User: What is the target, and where does the binder sit on it?

Reply: The target is the pentacotripeptide-repeat region of a PRORP domain-containing protein from Papaver somniferum. The site is a largely nonpolar helical surface, bordered by glutamates and an N-terminal loop. All structures and binding effects discussed here are computed, not measured.

User: The target sequence is: MSKWNCKPNVVSYSAIIDSLCKGGLVDEALVVFSEMHRDLSVVPNVVVYTSLINGLCNSGRLIEVKRLFDDMVSRRISADVKTYNCMIHGHCLHGEQEEARRYLD

The starting design, an 88-residue minibinder, is: SSPAEMPMSPKMIRLFRALLDFFRENPGEFGFSDDDDDDEDFFKNAEKLVKLAKEFARENFGDDAADLFSDDELRFLARLVIKILKRA

The two are predicted to dock like this:
């Protein structure tokens, strides 16, 4: 019995995640991302990952940034220029210049 | 730019944020601790949240705002709000 038959798409998840990240609600955005991850009909794209990475970088949560970047790569989702710029900026802002240099390439 | 799916308008995102704030201020409103008799409390809470979401839309965006949101869109928002609150 399927009283609850929602089929959100990646755009719906992405918009909510981006709004939460811009509002400083990164933990809430990670919950939505986890829900998206469990939904087999929806595959995160580079936009979703970049929103989360930017939010985590701004919060100084750089270990989680690296974990999320590695997850994106392991799923064969190609980082784009915006993703790398967020990584570079976040690591420079928090004193990780050697790590930021790795993303220039 | 958007084909048949413009799933998230700015008004829908504002509704989602308003619902999230409401439940944070009223954590007992939908009885997440009501666990004496059912496996369906998630769906019961989601349907109650859909009704509340329509009232919030009417109060915050005008009487015709409830028609801007399909029941499926409201159920999606309710699901996410509940998942966030259960984690917190």
């Amino acid at each position: 019995m399927s009283k609850w038959n929602c089929k959100p798409n990646v755009v719906s998840y992405s918009a909510i995640i981006d709004s939460l990240c811009k509002g400083g609600l990164v933990d809430e955005a990670l919950v939505v991302f986890s829900e998206m991850h469990r939904d087999l009909s929806v595959v995160p794209n580079v936009v979703v990952y970049t929103s989360l990475i930017n939010g985590l970088c701004n919060s100084g949560r750089l270990i989680e940034v690296k974990r999320l970047f590695d997850d994106m790569v392991s799923r064969r989702i190609s980082a784009d220029v915006k993703t790398y710029n967020c990584m570079i900026h976040g690591h420079c802002l928090h004193g990780e210049q050697e790590e930021a240099r790795r993303y220039l390439d | 730019s958007s084909p048949a799916e413009m799933p998230m308008s700015p008004k829908m995102i504002r509704l989602f944020r308003a619902l999230l704030d409401f439940f944070r201020e009223n954590p007992g409103e939908f009885g997440f601790s009501d666990d004496d008799d059912d496996d369906e409390d998630f769906f019961k809470n989601a349907e109650k949240l859909v009704k509340l979401a329509k009232e919030f839309a009417r109060e915050n965006f005008g009487d015709d705002a409830a028609d801007l949101f399909s029941d499926d869109e409201l159920r999606f928002l309710a699901r996410l709000v509940i998942k966030i609150l259960k984690r917190a």

How do they meet?

Reply: On binder helix 1, M8 lies against target S12, A15 and I16, and F16 against target I16 and L20. Binder R17 hydrogen-bonds to target S19, and R24 pairs with target E28. Binder helix 2 touches target W4, while helix 4 runs from that tryptophan across I16 to the target helix bearing E28, V31, V32 and E35.

User: Binder F42 has no steady target contact, while L80 rests on target I16, V32 and E35. How would binding shift with F42->S and L80->F?

Reply: It is predicted to weaken, and no reliable pose emerges. A rigid ring may fit poorly where leucine sat, though this mutant alone cannot separate the two mutations. The starting sequence remains the working design.

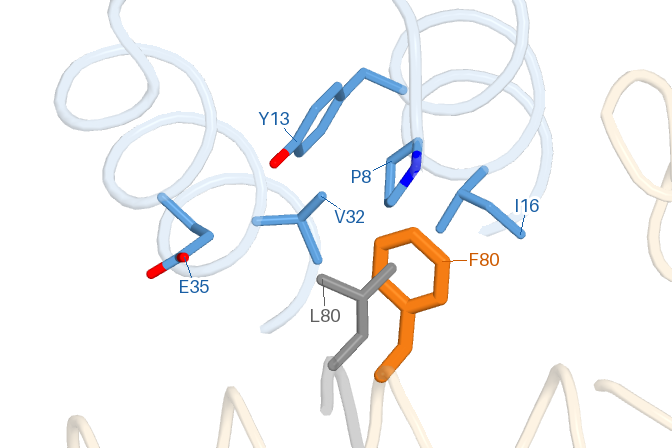
L80->F near target I16, V32 and E35, with the old side chain gray, the new one orange and target residues blue. Dashes in these pictures mark polar contacts in a single prediction; only those that persist from model to model count as bonds in the text.

User: Binder A46 touches target W4, and I84 touches target E28 and V31. Weaker or stronger with A46->F and I84->V?

Reply: Much weaker, by prediction, with no dependable placement of the binder. Phenylalanine may crowd target W4, while valine shortens the reach toward V31. Either could contribute, and neither is kept.

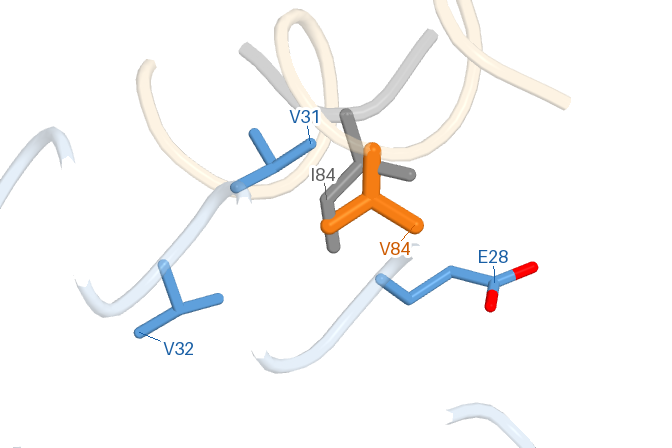
I84->V beside target E28, V31 and V32.

User: Binder L20 grazes the target's L20 and E28, and binder R75 leans on target W4. Is L20->F with R75->Q an upgrade?

Reply: No, a predicted downgrade, so the pair is dropped. The pose is too uncertain to assign contacts. The ring may be awkward at the interface edge, but glutamine's share is unknown.

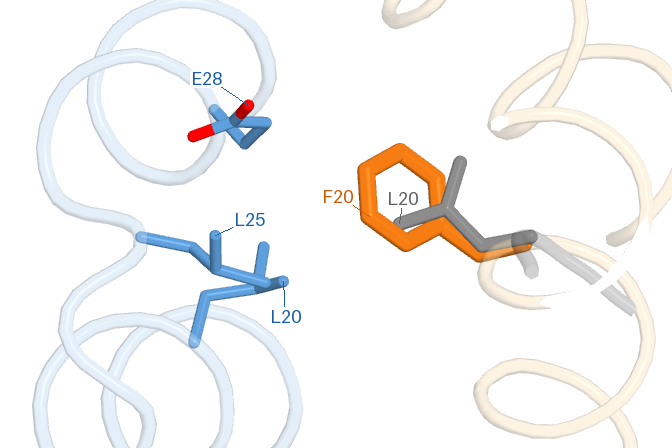
Binder L20->F near target L20, L25 and E28.

User: Binder E5, in a loop, only brushes target N9. Tell me plainly whether E5->D helps or harms, together with R75->V beside target W4.

Reply: Neither, really, in the model. D5 has no steady partner, and V75 still touches target W4, suggesting that this contact needs no positive charge. The working design stays.

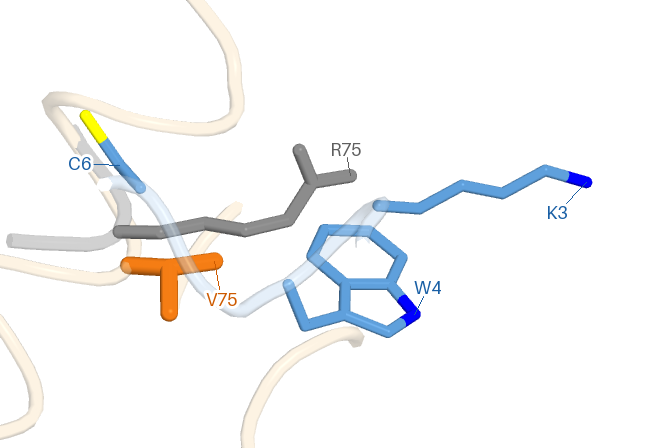
R75->V beside target K3, W4 and C6.

User: What about removing the charge from binder E5, near target N9? Does the E5->A mutant outperform the working design?

Reply: No, they are expected to perform alike, so E5 stays. A5 makes no lasting contact, and elsewhere binder R87 comes near the similarly charged target R38. Position 5 seems to contribute little.

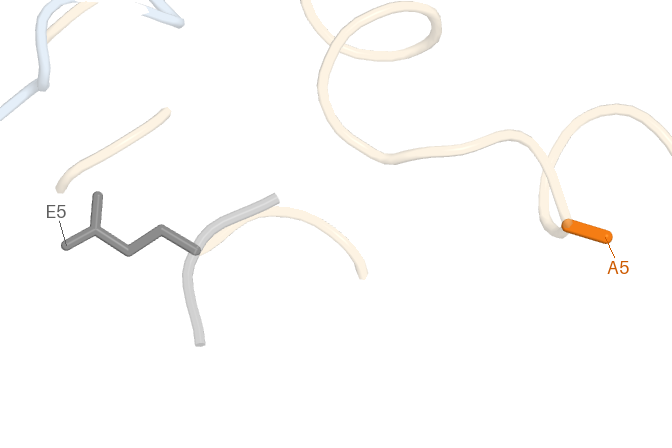
E5->A, with the old binder laid onto the new pose and no target residue close enough to draw.

User: Explain what R75->M does alone, where binder arginine lies against target W4.

Reply: It leaves predicted binding about unchanged and is not adopted. Methionine keeps the W4 contact, as valine does. Their nonpolar atoms probably stand in for arginine's carbon chain without adding much.

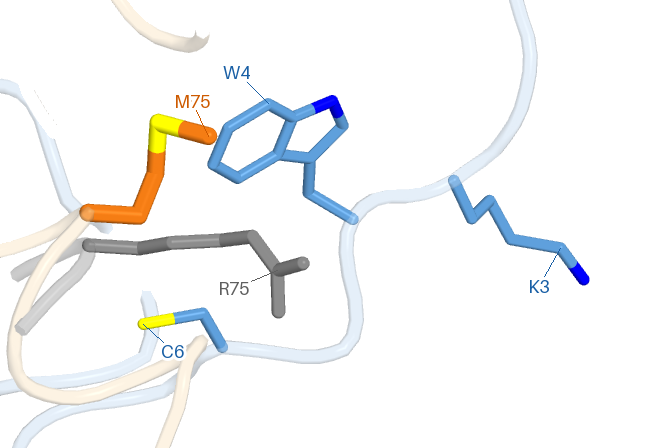
R75->M next to target K3, W4 and C6.

User: How would binding shift with R75->G and L80->P, replacing the binder side chains on target W4 and on I16, V32 and E35, respectively?

Reply: It is predicted to weaken greatly, leaving no credible pose, and both are discarded. Glycine is flexible, and proline lacks the backbone NH that a helix uses for hydrogen bonding. Together they may disrupt helix 4 as well as its packing.

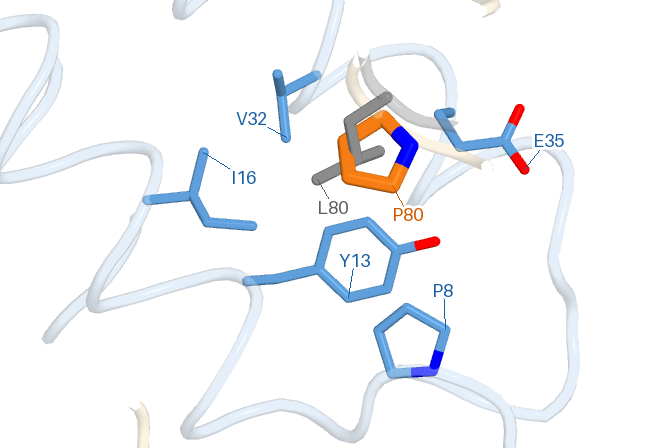
L80->P near target I16, V32 and E35.

User: Binder F42 lacks a steady partner, and R79 forms a salt bridge with target E35. Weaker or stronger with F42->I and R79->K?

Reply: Neither, as computed. I42 also stays out of steady contact, while K79 lies against target E35 and preserves the bridge. Either positive side chain seems adequate, and the working design is unchanged.

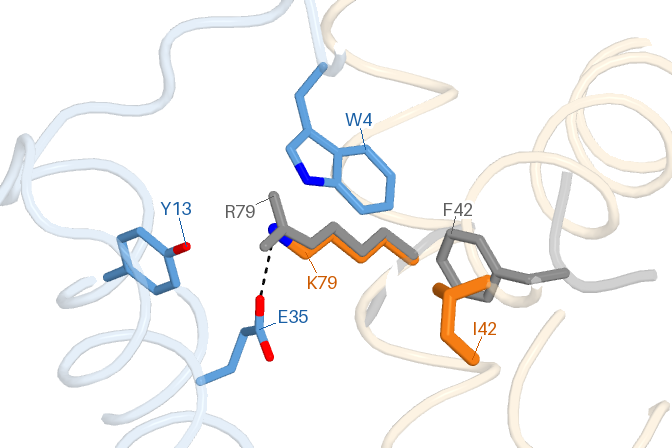
R79->K and F42->I, with target W4, Y13 and E35.

User: Is L80->F alone an upgrade, at the binder's contact with target I16, V32 and E35?

Reply: No, it is a modelled downgrade with an unresolved pose, so leucine stays. This mutation could therefore account for the earlier loss alongside F42->S. The spot probably accommodates a branched aliphatic chain better than a broad, flat ring.

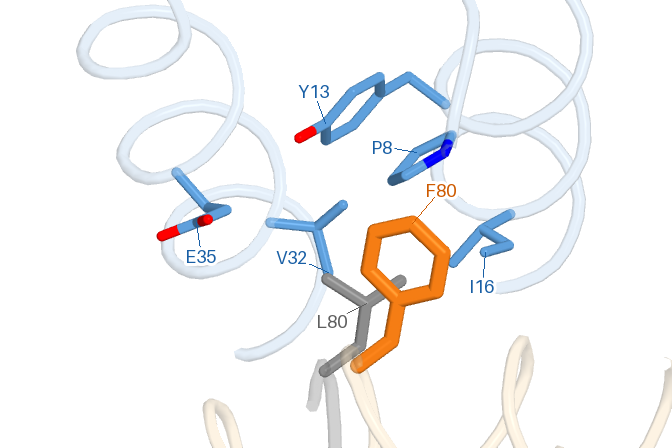
L80->F among target P8, Y13, I16, V32 and E35.

User: Binder R17 hydrogen-bonds to target S19's side chain and backbone, and binder F43 contacts target W4. Tell me plainly whether R17->F with F43->E helps or harms.

Reply: It harms predicted binding and is set aside, with no trustworthy pose. Phenylalanine cannot make those hydrogen bonds, and glutamate puts a charge where an aromatic ring sat. The pairing leaves open which matters more.

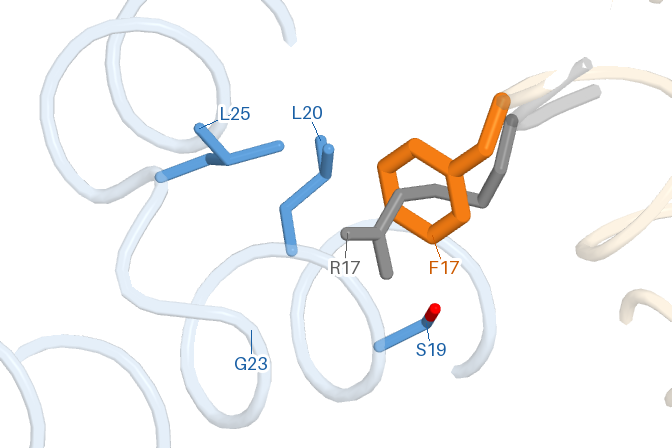
R17->F, laid onto the earlier design's pose, near target S19, L20, G23 and L25.

User: Binder K51 has no regular target contact, while R87 lies on target V31. Does the mutant with K51->E and R87->H outperform the working design?

Reply: No, it is predicted to underperform and is not retained. Its placement is uncertain, so contacts cannot explain the loss. Histidine's shorter reach or the charge reversal on helix 2 might be responsible.

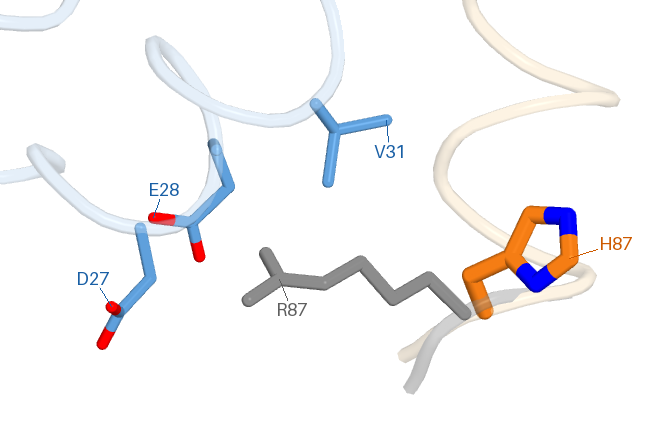
R87->H, laid onto the earlier design's pose, near target D27, E28 and V31.

User: Binder R17 bonds to target S19, and F76 nestles among target P8, S12, Y13 and I16. Explain what R17->H with F76->W does.

Reply: It enhances predicted binding, and both enter the working design. W76 keeps those neighbors and adds a hydrogen bond to target Y13, which phenylalanine's ring cannot offer. H17 hydrogen-bonds to target S19 and lies against S19 and L20. The pose shifts, separating binder R75 from target W4 and binder L80 from target I16. Rings that combine packing with hydrogen bonding may suit both spots, but neither mutation is isolated.

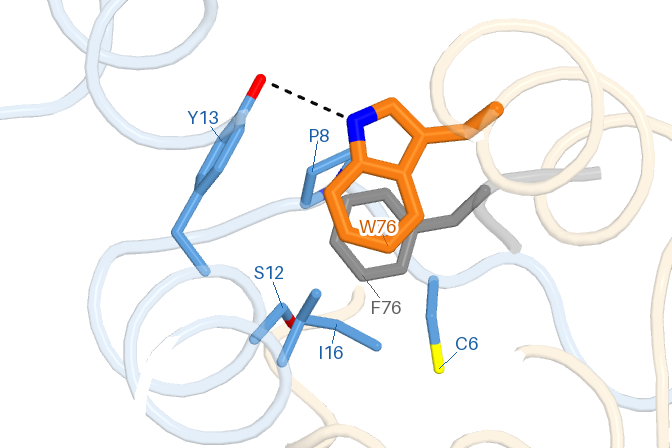
F76->W among target P8, S12, Y13 and I16.

User: Binder M6 has no steady contact, and binder L20 just skims the target's L20. How would binding shift with M6->E and L20->K?

Reply: It is expected to stay about the same, so neither is kept. E6 finds no partner, while K20 forms a salt bridge with target E28. The pose moves, bringing binder I84 onto target V32. The new bridge may only repay the cost of taking water away from its charges.

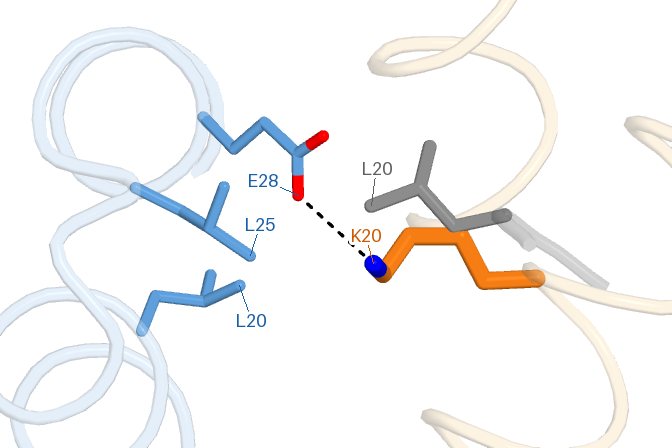
Binder L20->K beside target L20, L25 and E28.

User: Binder E73, on helix 4, scarcely reaches target C6. Weaker or stronger with E73->Y?

Reply: Stronger, by prediction, and Y73 joins the working design. It lies along target loop residues C6, K7 and P8 and hydrogen-bonds to S12. Binder M12 also gains contact with target S12 and I16. This single mutation earns the credit, probably because its ring covers loop surface that glutamate leaves open while its hydroxyl finds a polar partner.

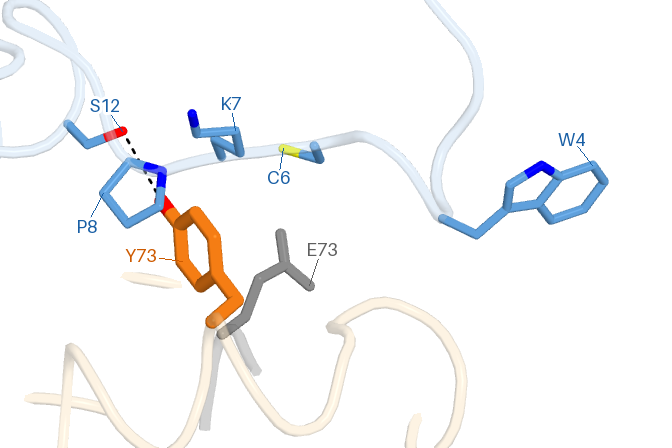
E73->Y with target W4, C6, K7, P8 and S12.

User: Binder I13 touches target A15 and S19, while H17 bonds to target S19 and contacts target L20. Is I13->V with H17->F an upgrade?

Reply: No, more of a sidegrade in the model, so I13 and H17 stay. V13 retains only target A15, and F17 rests on target S19 and L20 without the hydrogen bond. Packing may compensate for that bond. This hints that F43->E drives the earlier loss with R17->F, though the surrounding design differs.

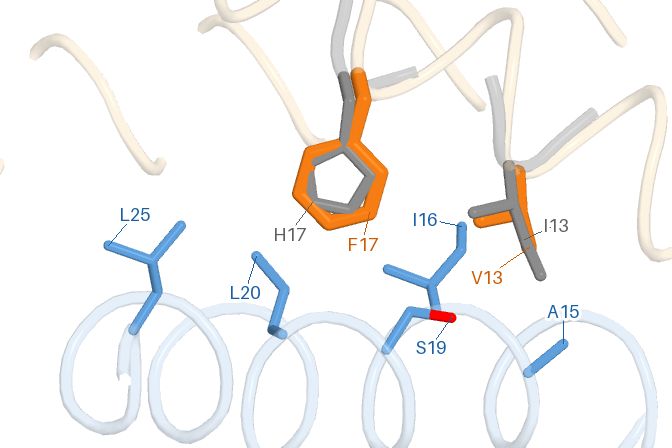
H17->F and I13->V near target A15, I16, S19 and L20.

User: Neither binder S9, on helix 1, nor L68, on helix 3, steadily touches the target. Tell me plainly whether S9->L with L68->A helps or harms.

Reply: It helps predicted binding, and both are carried forward. L9 reaches target W4 and A15, while A68 lightly brushes target K3 and W4. Binder M12 also settles against target W4, and H17 against target S19. More nonpolar cover around the tryptophan is a plausible reason, although the smaller residue at 68 could also ease the fit.

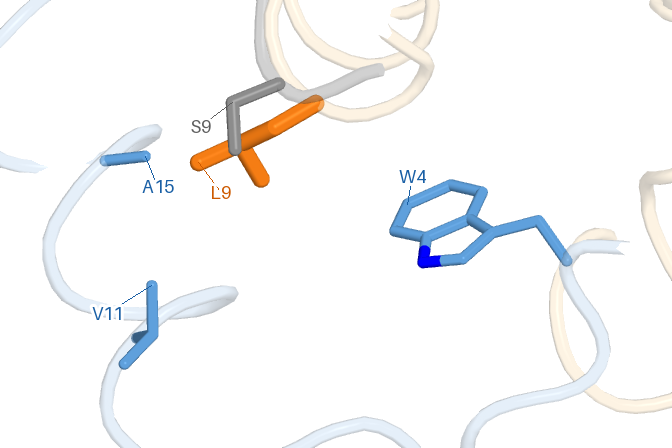
S9->L beside target W4, V11 and A15.

User: Binder M8 now contacts target W4, and K83 lies on target E35, near the positive R38. Does the mutant with M8->F and K83->R outperform the working design?

Reply: No, their computed binding is alike, and neither mutation is adopted. R83 gains a salt bridge with target E35 but remains near R38, and binder R79 loses its own bridge. F8 only grazes target N5, while binder M12 and F69 lose target W4. The gains and losses may offset each other.

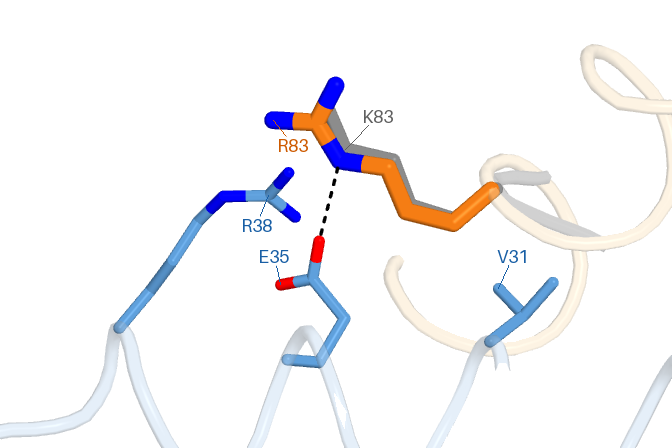
K83->R near target V31, E35 and R38.

User: Which design comes out best overall?

Reply: The one carrying S9->L, R17->H, L68->A, E73->Y and F76->W. It is predicted to bind far better than the start, with a confidently modelled interface.

Its sequence is: SSPAEMPMLPKMIRLFHALLDFFRENPGEFGFSDDDDDDEDFFKNAEKLVKLAKEFARENFGDDAADAFSDDYLRWLARLVIKILKRA

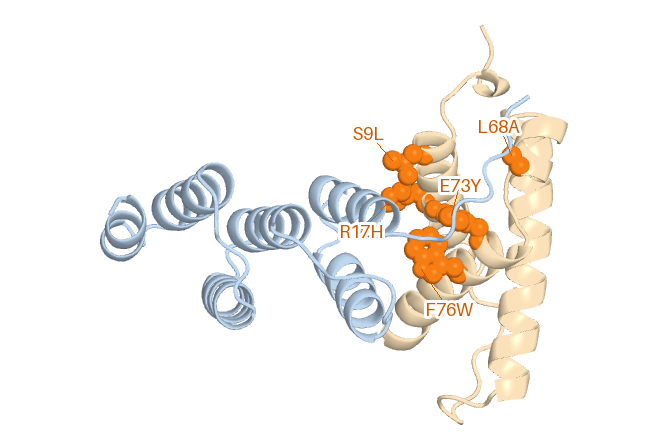
The whole final complex, with the target pale blue, the binder pale orange and side chains that differ from the start as orange spheres.

User: What does this target want from a binder?

Reply: The predictions favor broad nonpolar packing, supported by rings that can hydrogen-bond. On binder helix 4, that means Y73 against the target loop and S12, and W76 against target P8, Y13 and I16. Tyrosine has the clearest evidence, since the other gains come in pairs. Aliphatic L80 and I84 cover target V32 and V31.

On binder helix 1, the modelled interface uses nonpolar residues at 8, 9, 12, 13 and 16 over target W4, A15, I16 and L20, with histidine, or perhaps phenylalanine, at 17 beside target S19. Positive side chains at binder 24 and 79 meet target E28 and E35.

The predictions argue against phenylalanine at binder 80. Paired mutations also suggest avoiding proline and glycine within helix 4 and, less certainly, charge at 43 or bulk at 46. New salt bridges at the edge, and swaps at binder 5 or 75, bring no predicted gain.